The target was the bacterial molybdopterin synthase sulfur carrier subunit.

Target sequence: MARTVNVLAFAGARDIVGASQLSIKLAPDTVTAGHLMDQLCERFQPLAGYRHIVRLAVNGHYVEAEALLADGDEVALIPPVAGG

Starting minibinder: SPEAERIARKLLREYPNDADKAVNELKRLKREGVPQSVLEEALVIYYSEAYGVSRKTALLVVRVEL

The two are predicted to dock like this:
């Protein structure tokens, strides 16, 4: 079944992705936040150099790479707070 | 608050597709003395209306942006 997530990019991540919002169809075997990050880095190659400092939030909660994704999830790419 | 709603409405009218400019306007208002809580509420409304961002996510993001 096709799953779609709404990827949101803020601050410096917005510059890298070139958009504030993207609708991303997940491959059948893309089931975790980490898998999604891999998919995004293939699509937006500059993100690969940035991925280790970007946090992911799913539906308003910071998550680790193992977090499971569901259809309709909101996934935010959140860069570090300025000054840090 | 009514003030936050007024600010958000202006941002939506003037910068519906330009989050960078919307955030810069809020930073300008911060320098002019508008309370942080008002600016954060305005940005939450703006992200919700312009991009469909949930309130929980918007609250995380306003602290990164402002």
């Amino acid at each position: 079944m096709a799953r779609t997530v709404n990827v949101l990019a803020f601050a410096g991540a917005r510059d890298i992705v070139g958009a504030s919002q993207l609708s991303i169809k997940l491959a059948p075997d893309t089931v975790t936040a980490g898998h999604l990050m891999d998919q995004l880095c293939e699509r937006f190659q500059p993100l690969a150099g940035y991925r280790h400092i970007v946090r992911l939030a799913v539906n308003g909660h910071y998550v680790e790479a193992e977090a499971l994704l569901a259809d309709g999830d909101e996934v935010a790419l959140i860069p570090p707070v300025a000054g840090g | 608050s009514p003030e936050a709603e007024r600010i958000a409405r202006k941002l939506l009218r003037e910068y519906p597709n330009d989050a960078d400019k919307a955030v810069n306007e809020l930073k300008r208002l911060k320098r002019e003395g508008v309370p942080q809580s008002v600016l954060e509420e305005a940005l939450v409304i703006y992200y919700s209306e312009a991009y469909g961002v949930s309130r929980k996510t918007a609250l995380l993001v306003v602290r990164v942006e402002l």

All structures and effects on binding described here were computed rather than measured, and may be mistaken.

## Variant 1: positions 56 and 65

Replacing K with R at position 56 and E with Q at position 65 left computed binding about level. In the binder's fourth helix, R56 kept the lysine's contact with target G60 and added packing and a hydrogen bond to target H61. Neutral Q65 gave up the glutamate's salt bridge to target R14 and its contact with target A11, and only grazed target A82. A gain may have offset a loss, although several other contacts shifted too. The starting design remained the parent.

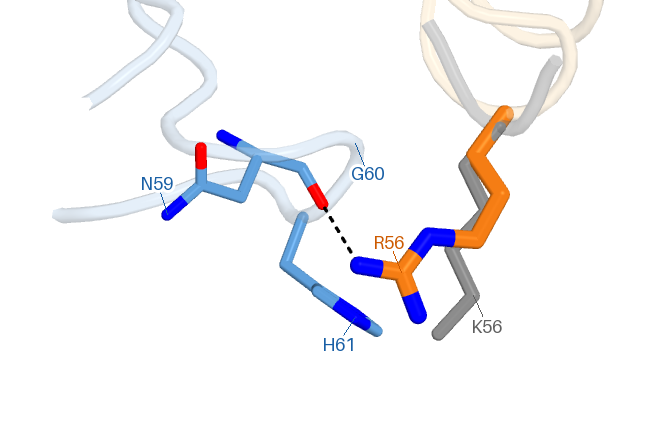
K to R at position 56 beside target N59, G60 and H61, with the old side chain gray, the new one orange and target residues blue. Dashes in these pictures mark polar contacts in a single prediction; some don't hold up in repeat predictions, and the text doesn't count them.

## Variant 2: position 51

With Y to F at position 51, the modelled interface improved. Both rings, carried on the binder's third helix, rested against target S20, so the contacts did not explain the gain. The tyrosine hydroxyl had no hydrogen-bond partner on the target, and removing it may have spared the cost of partly burying a polar group. This variant became the parent.

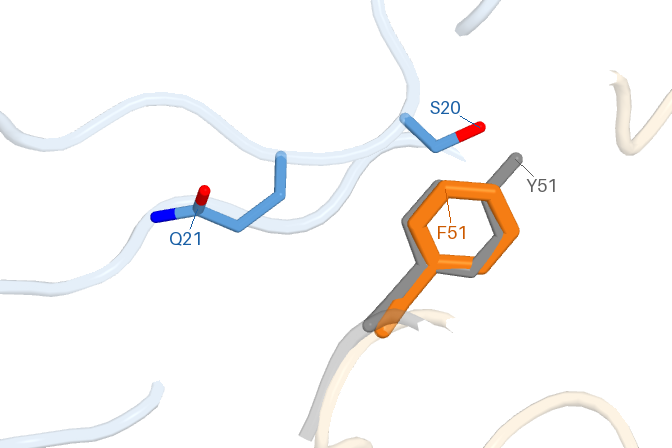
Y to F at position 51, with target S20 and Q21.

## Variant 3: positions 51 and 57

F to V at position 51, together with T to A at position 57, sent computed binding sharply down. No reliable bound arrangement emerged. In the parent, F51 touched target S20, while T57 in the fourth helix packed against target F10 and E74 and hydrogen-bonded to E74 and the backbone of target G60. An alanine side chain cannot form those bonds, and valine has less reach than phenylalanine, so either replacement could have contributed.

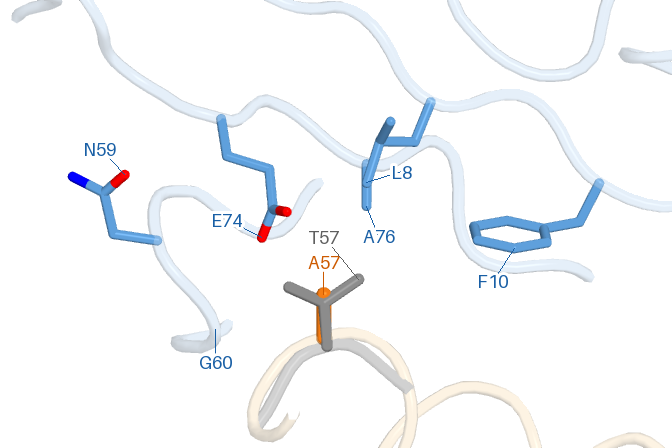
T to A at position 57, among target L8, F10, G60 and E74.

## Variant 4: positions 19 and 57

The modelled interface deteriorated severely when A to P at position 19 was paired with T to L at position 57. The binder could not be placed with confidence, leaving its new contacts unknown. Leucine lacks the hydroxyl that suited T57 to target G60 and E74. Proline might also have disturbed the binder's second helix, where A19 had leaned on target R14. The two effects could not be separated.

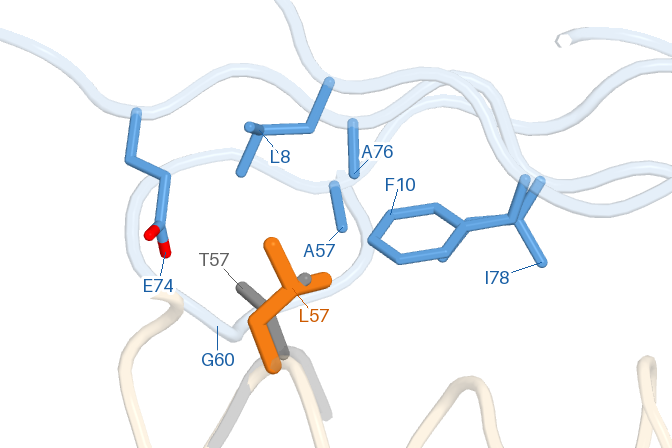
T to L at position 57, near target F10, G60, E74 and I78.

## Variant 5: position 57

On its own, T to Y at position 57 drove computed binding far down. Again no dependable complex was predicted, but this time the loss belonged to one position. Tyrosine has a hydroxyl too, but holds it at the far end of a bulky ring. The site between target F10, G60 and E74 probably required a compact side chain with its polar group near the backbone, a reading that also fitted the alanine and leucine variants. The parent kept T57.

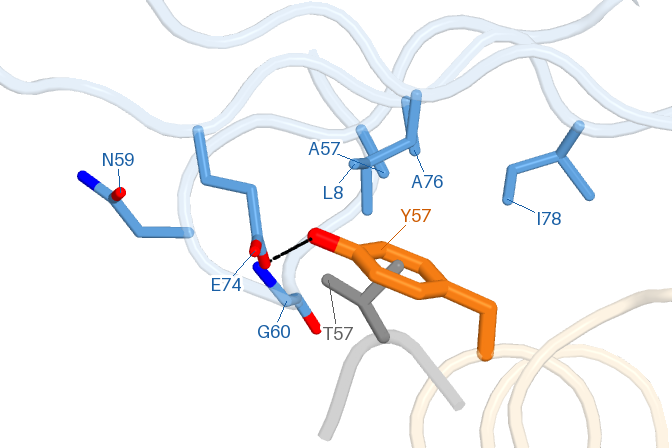
T to Y at position 57, with target N59, G60, E74 and A76.

## Variant 6: position 19

Computed binding went down after A to D at position 19. The aspartate retained alanine's packing against target R14 and added a salt bridge to it. However, binder Y47 lost a hydrogen bond to that arginine, and binder V53 and T57 lost contact with target F10, while binder V64 gained target I78. The new charge pair apparently did not repay these losses, perhaps because charged groups must shed water in order to meet.

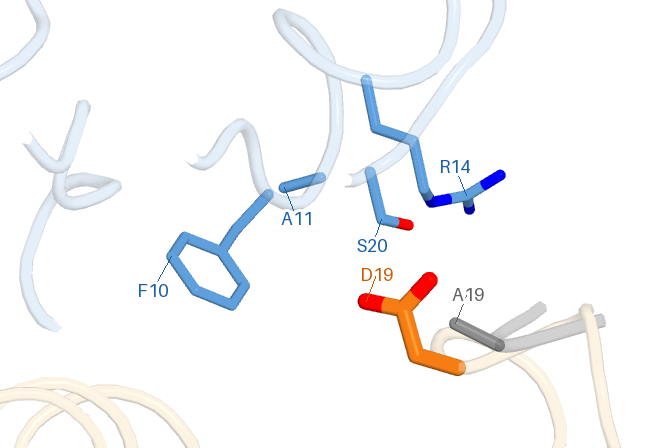
A to D at position 19, beside target F10, A11, R14 and S20.

## Variant 7: positions 20 and 61

Combining D to E at position 20 with V to A at position 61 improved the modelled interface. Binder E20 lost the aspartate's salt bridge to target R14 and stayed near the like charge of target D15. Binder A61 kept valine's contact with target F10 but released target I78, which binder V64 now touched. The hydrogen bond from binder Y47 to target R14 also disappeared.

These changes, mostly losses, offered no clear explanation. The smaller residue at position 61 may have let the fourth helix settle more comfortably, but neither replacement was tested alone. Both passed into the new parent.

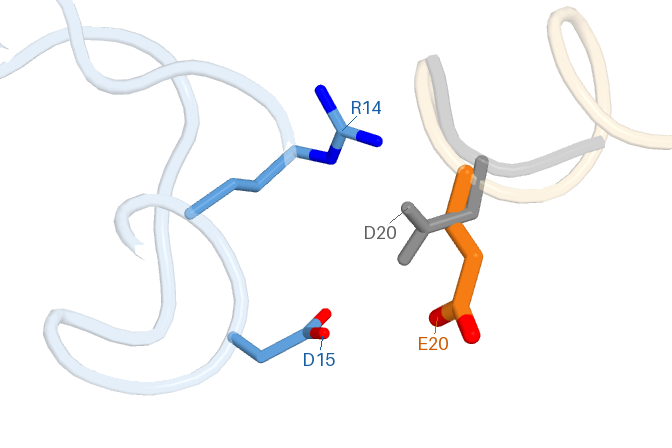
D to E at position 20, with target R14 and D15.

## Variant 8: position 61

A to M at position 61 brought computed binding steeply down. Where alanine had touched only target F10, methionine also reached target A76 and I78, but binder T57 lost its packing against F10. Since valine and alanine had both been accommodated here, the longer side chain probably crowded the space between helix and target. Touching more residues did not amount to a better fit, and A61 stayed.

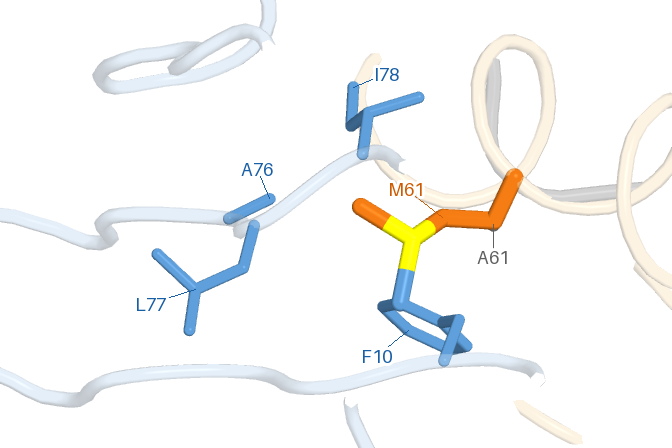
A to M at position 61, against target F10, A76, L77 and I78.

## Variant 9: position 44

The modelled interface deteriorated with V to A at position 44. Neither residue, in the binder's third helix, made a lasting contact with the target, yet V53 in the following loop lost its hold on target F10. The effect was presumably indirect, with valine supporting the internal packing that positioned the binding surface.

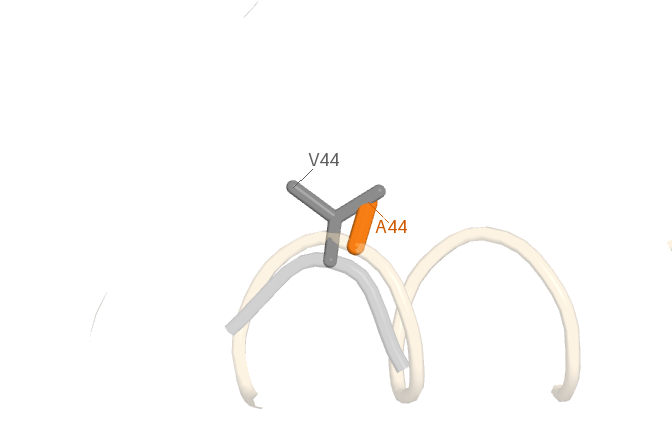
V to A at position 44, with no target residue near enough to be drawn.

## Variant 10: position 65

After E to F at position 65, computed binding went down by a wide margin. The glutamate had packed against target F10 and A11, hydrogen-bonded to the A11 backbone and formed a salt bridge with target R14. Phenylalanine preserved only the F10 contact. Binder A19 also parted from target R14, and binder L60 and V64 from target I78, although L60 picked up target G60. A nonpolar ring seemed a poor substitute at a site offering a positive charge and a backbone hydrogen bond.

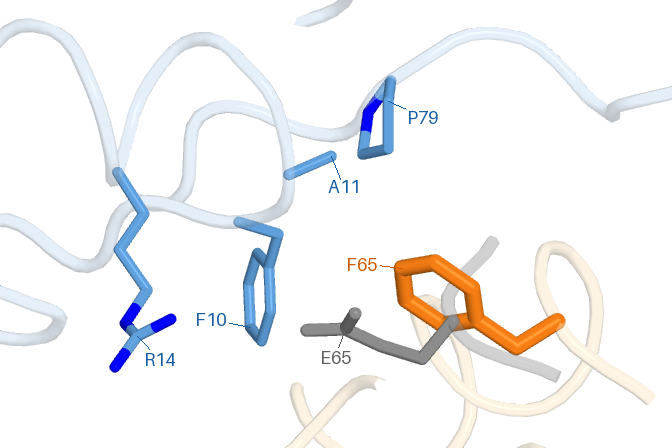
E to F at position 65, with target F10, A11, R14 and P79.

## Variant 11: position 56

K to L at position 56 made little difference to the modelled interface. Leucine still lay against target G60 but dropped the lysine's contact with target H61, while binder V64 gained a contact with target A11. A positive charge therefore appeared dispensable here. The parent was retained with its lysine.

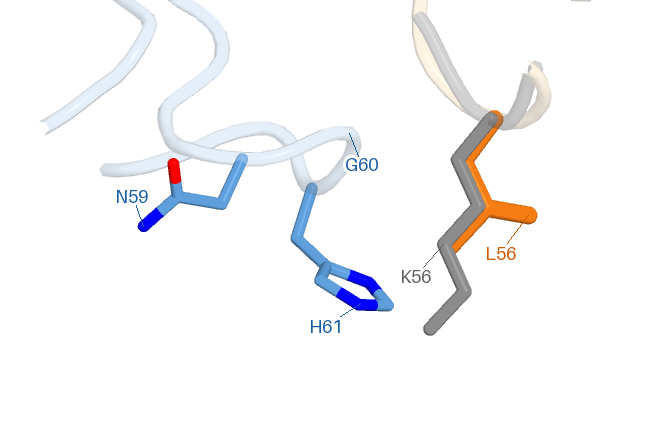
K to L at position 56, beside target N59, G60 and H61.

## Variant 12: position 23

Changing V to L at position 23 took computed binding down. Both side chains, on the binder's second helix, only brushed target R14. With leucine, however, binder A19 no longer packed against that arginine, and binder E20 was no longer close to target D15. The extra bulk may have shifted the helix, at a cost greater than any relief from separating like charges.

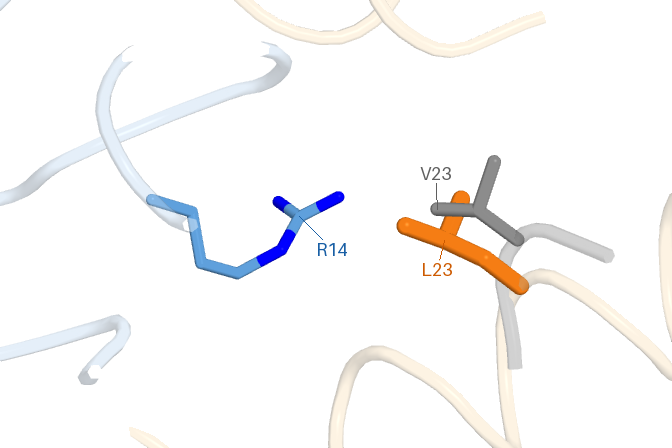
V to L at position 23, near target R14.

## Variant 13: position 65

The replacement of E with D at position 65 made the modelled interface deteriorate greatly. Aspartate kept the salt bridge to target R14, as well as the packing and backbone hydrogen bond with target A11. Only the contact with target F10 disappeared, which hardly accounted for so large an effect. Charge alone was evidently insufficient, and glutamate's extra methylene may have allowed it to cover F10 while reaching its polar partners without strain.

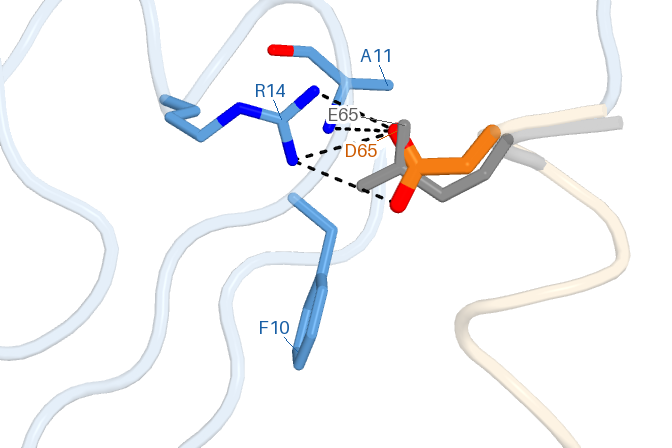
E to D at position 65, with target F10, A11 and R14.

## Variant 14: position 47

Computed binding went up with Y to F at position 47. The ring, on the binder's third helix, packed against target F10 both before and after. The tyrosine's hydrogen bond to target R14 had already vanished in variant 7, so the replacement plausibly removed an unsatisfied hydroxyl while preserving the aromatic contact. This variant was carried forward as the parent.

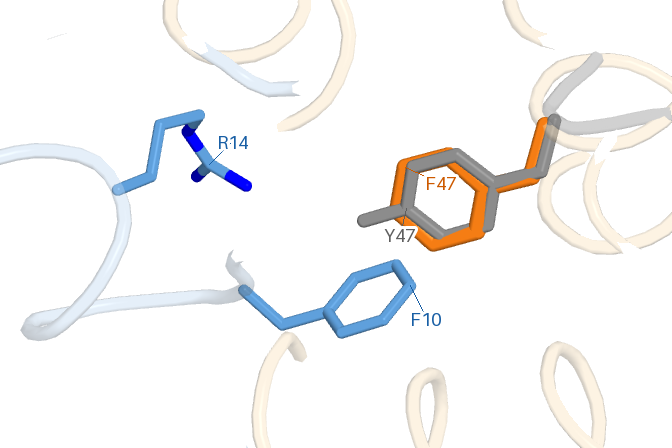
Y to F at position 47, beside target F10 and R14.

## Variant 15: position 65

Made in the new parent, E to F at position 65 caused the modelled interface to deteriorate drastically. This time the prediction gave no trustworthy placement of the binder. Phenylalanine could reproduce neither the glutamate's hydrogen bond to the backbone of target A11 nor its salt bridge to target R14, and the gain from F47 did not appear to make these expendable.

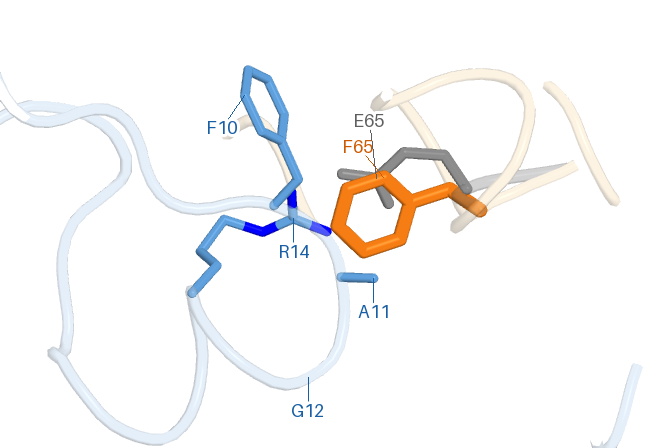
E to F at position 65, overlaid on the parent's pose, with target F10, A11, G12 and R14.

## Variant 16: position 23

V to D at position 23 pushed computed binding far down. Valine had made only glancing contact with target R14, and although an acid might in principle pair with that arginine, no credible complex was obtained. Aspartate is costly to bury and poorly suited to the body of a helix. Together with the leucine result, this suggested that valine served the binder's own structure through both its size and its nonpolar character.

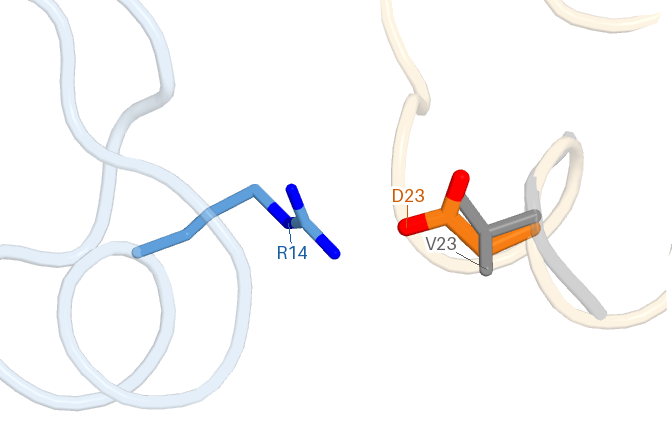
V to D at position 23, overlaid on the parent's pose, with target R14.

## Variant 17: positions 23 and 60

When V to L at position 23 accompanied L to M at position 60, the modelled interface deteriorated. Binder L23, like valine, scarcely reached target R14. In the fourth helix, M60 kept the leucine's contacts with target Y62 and I78 and spread onto target A57, G60 and H61. L23 had been unfavorable alone in an earlier parent and may have been responsible again, but the effect of methionine itself remained unresolved. Neither replacement was kept.

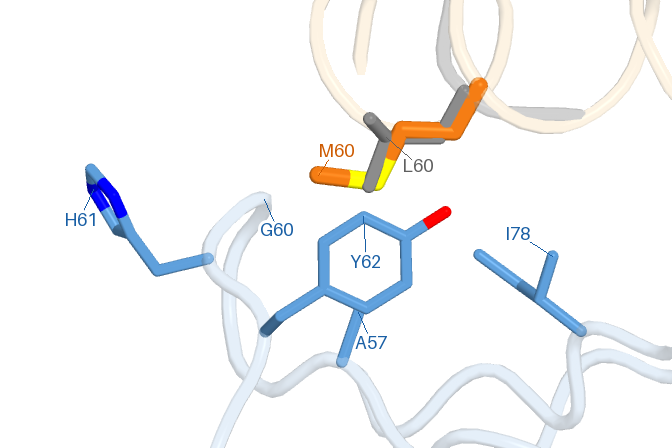
L to M at position 60, among target A57, G60, H61, Y62 and I78.

## The resulting design

The best design overall was variant 14, whose computed binding stood far above that of the start, with a confidently predicted interface. It carried D to E at position 20, Y to F at positions 47 and 51, and V to A at position 61.

Final sequence: SPEAERIARKLLREYPNDAEKAVNELKRLKREGVPQSVLEEALVIYFSEAFGVSRKTALLAVRVEL

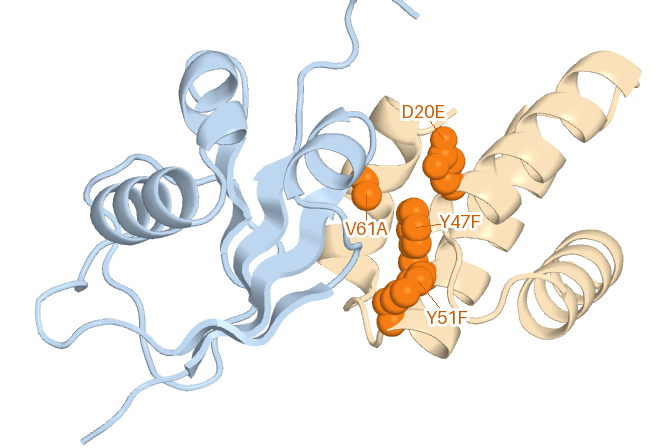
The whole final complex, with the target pale blue, the binder pale orange and side chains that differ from the start as orange spheres.

## What the predictions favored

The predictions favored a close nonpolar fit around target F10, supplied by binder F47, V53 and a small residue at position 61, flanked by two precisely sized polar side chains. Threonine at position 57 bonded to target E74 and the G60 backbone, while glutamate at position 65 reached target R14 and the A11 backbone. Binder S54 also bonded to target E74, and binder L60 and V64 covered target I78 and its surroundings. Phenylalanine was preferred to tyrosine at positions 47 and 51, where the hydroxyl lacked a target partner, and position 56 was tolerant.

The changes to avoid were bulk at positions 57 and 61, a shorter acid or an aromatic ring at position 65, and aspartate at position 19. Binder V23 and V44 were best left alone, despite having little or no contact with the target. Added contacts, even a salt bridge, did not raise computed binding when the packing around target F10 was disturbed.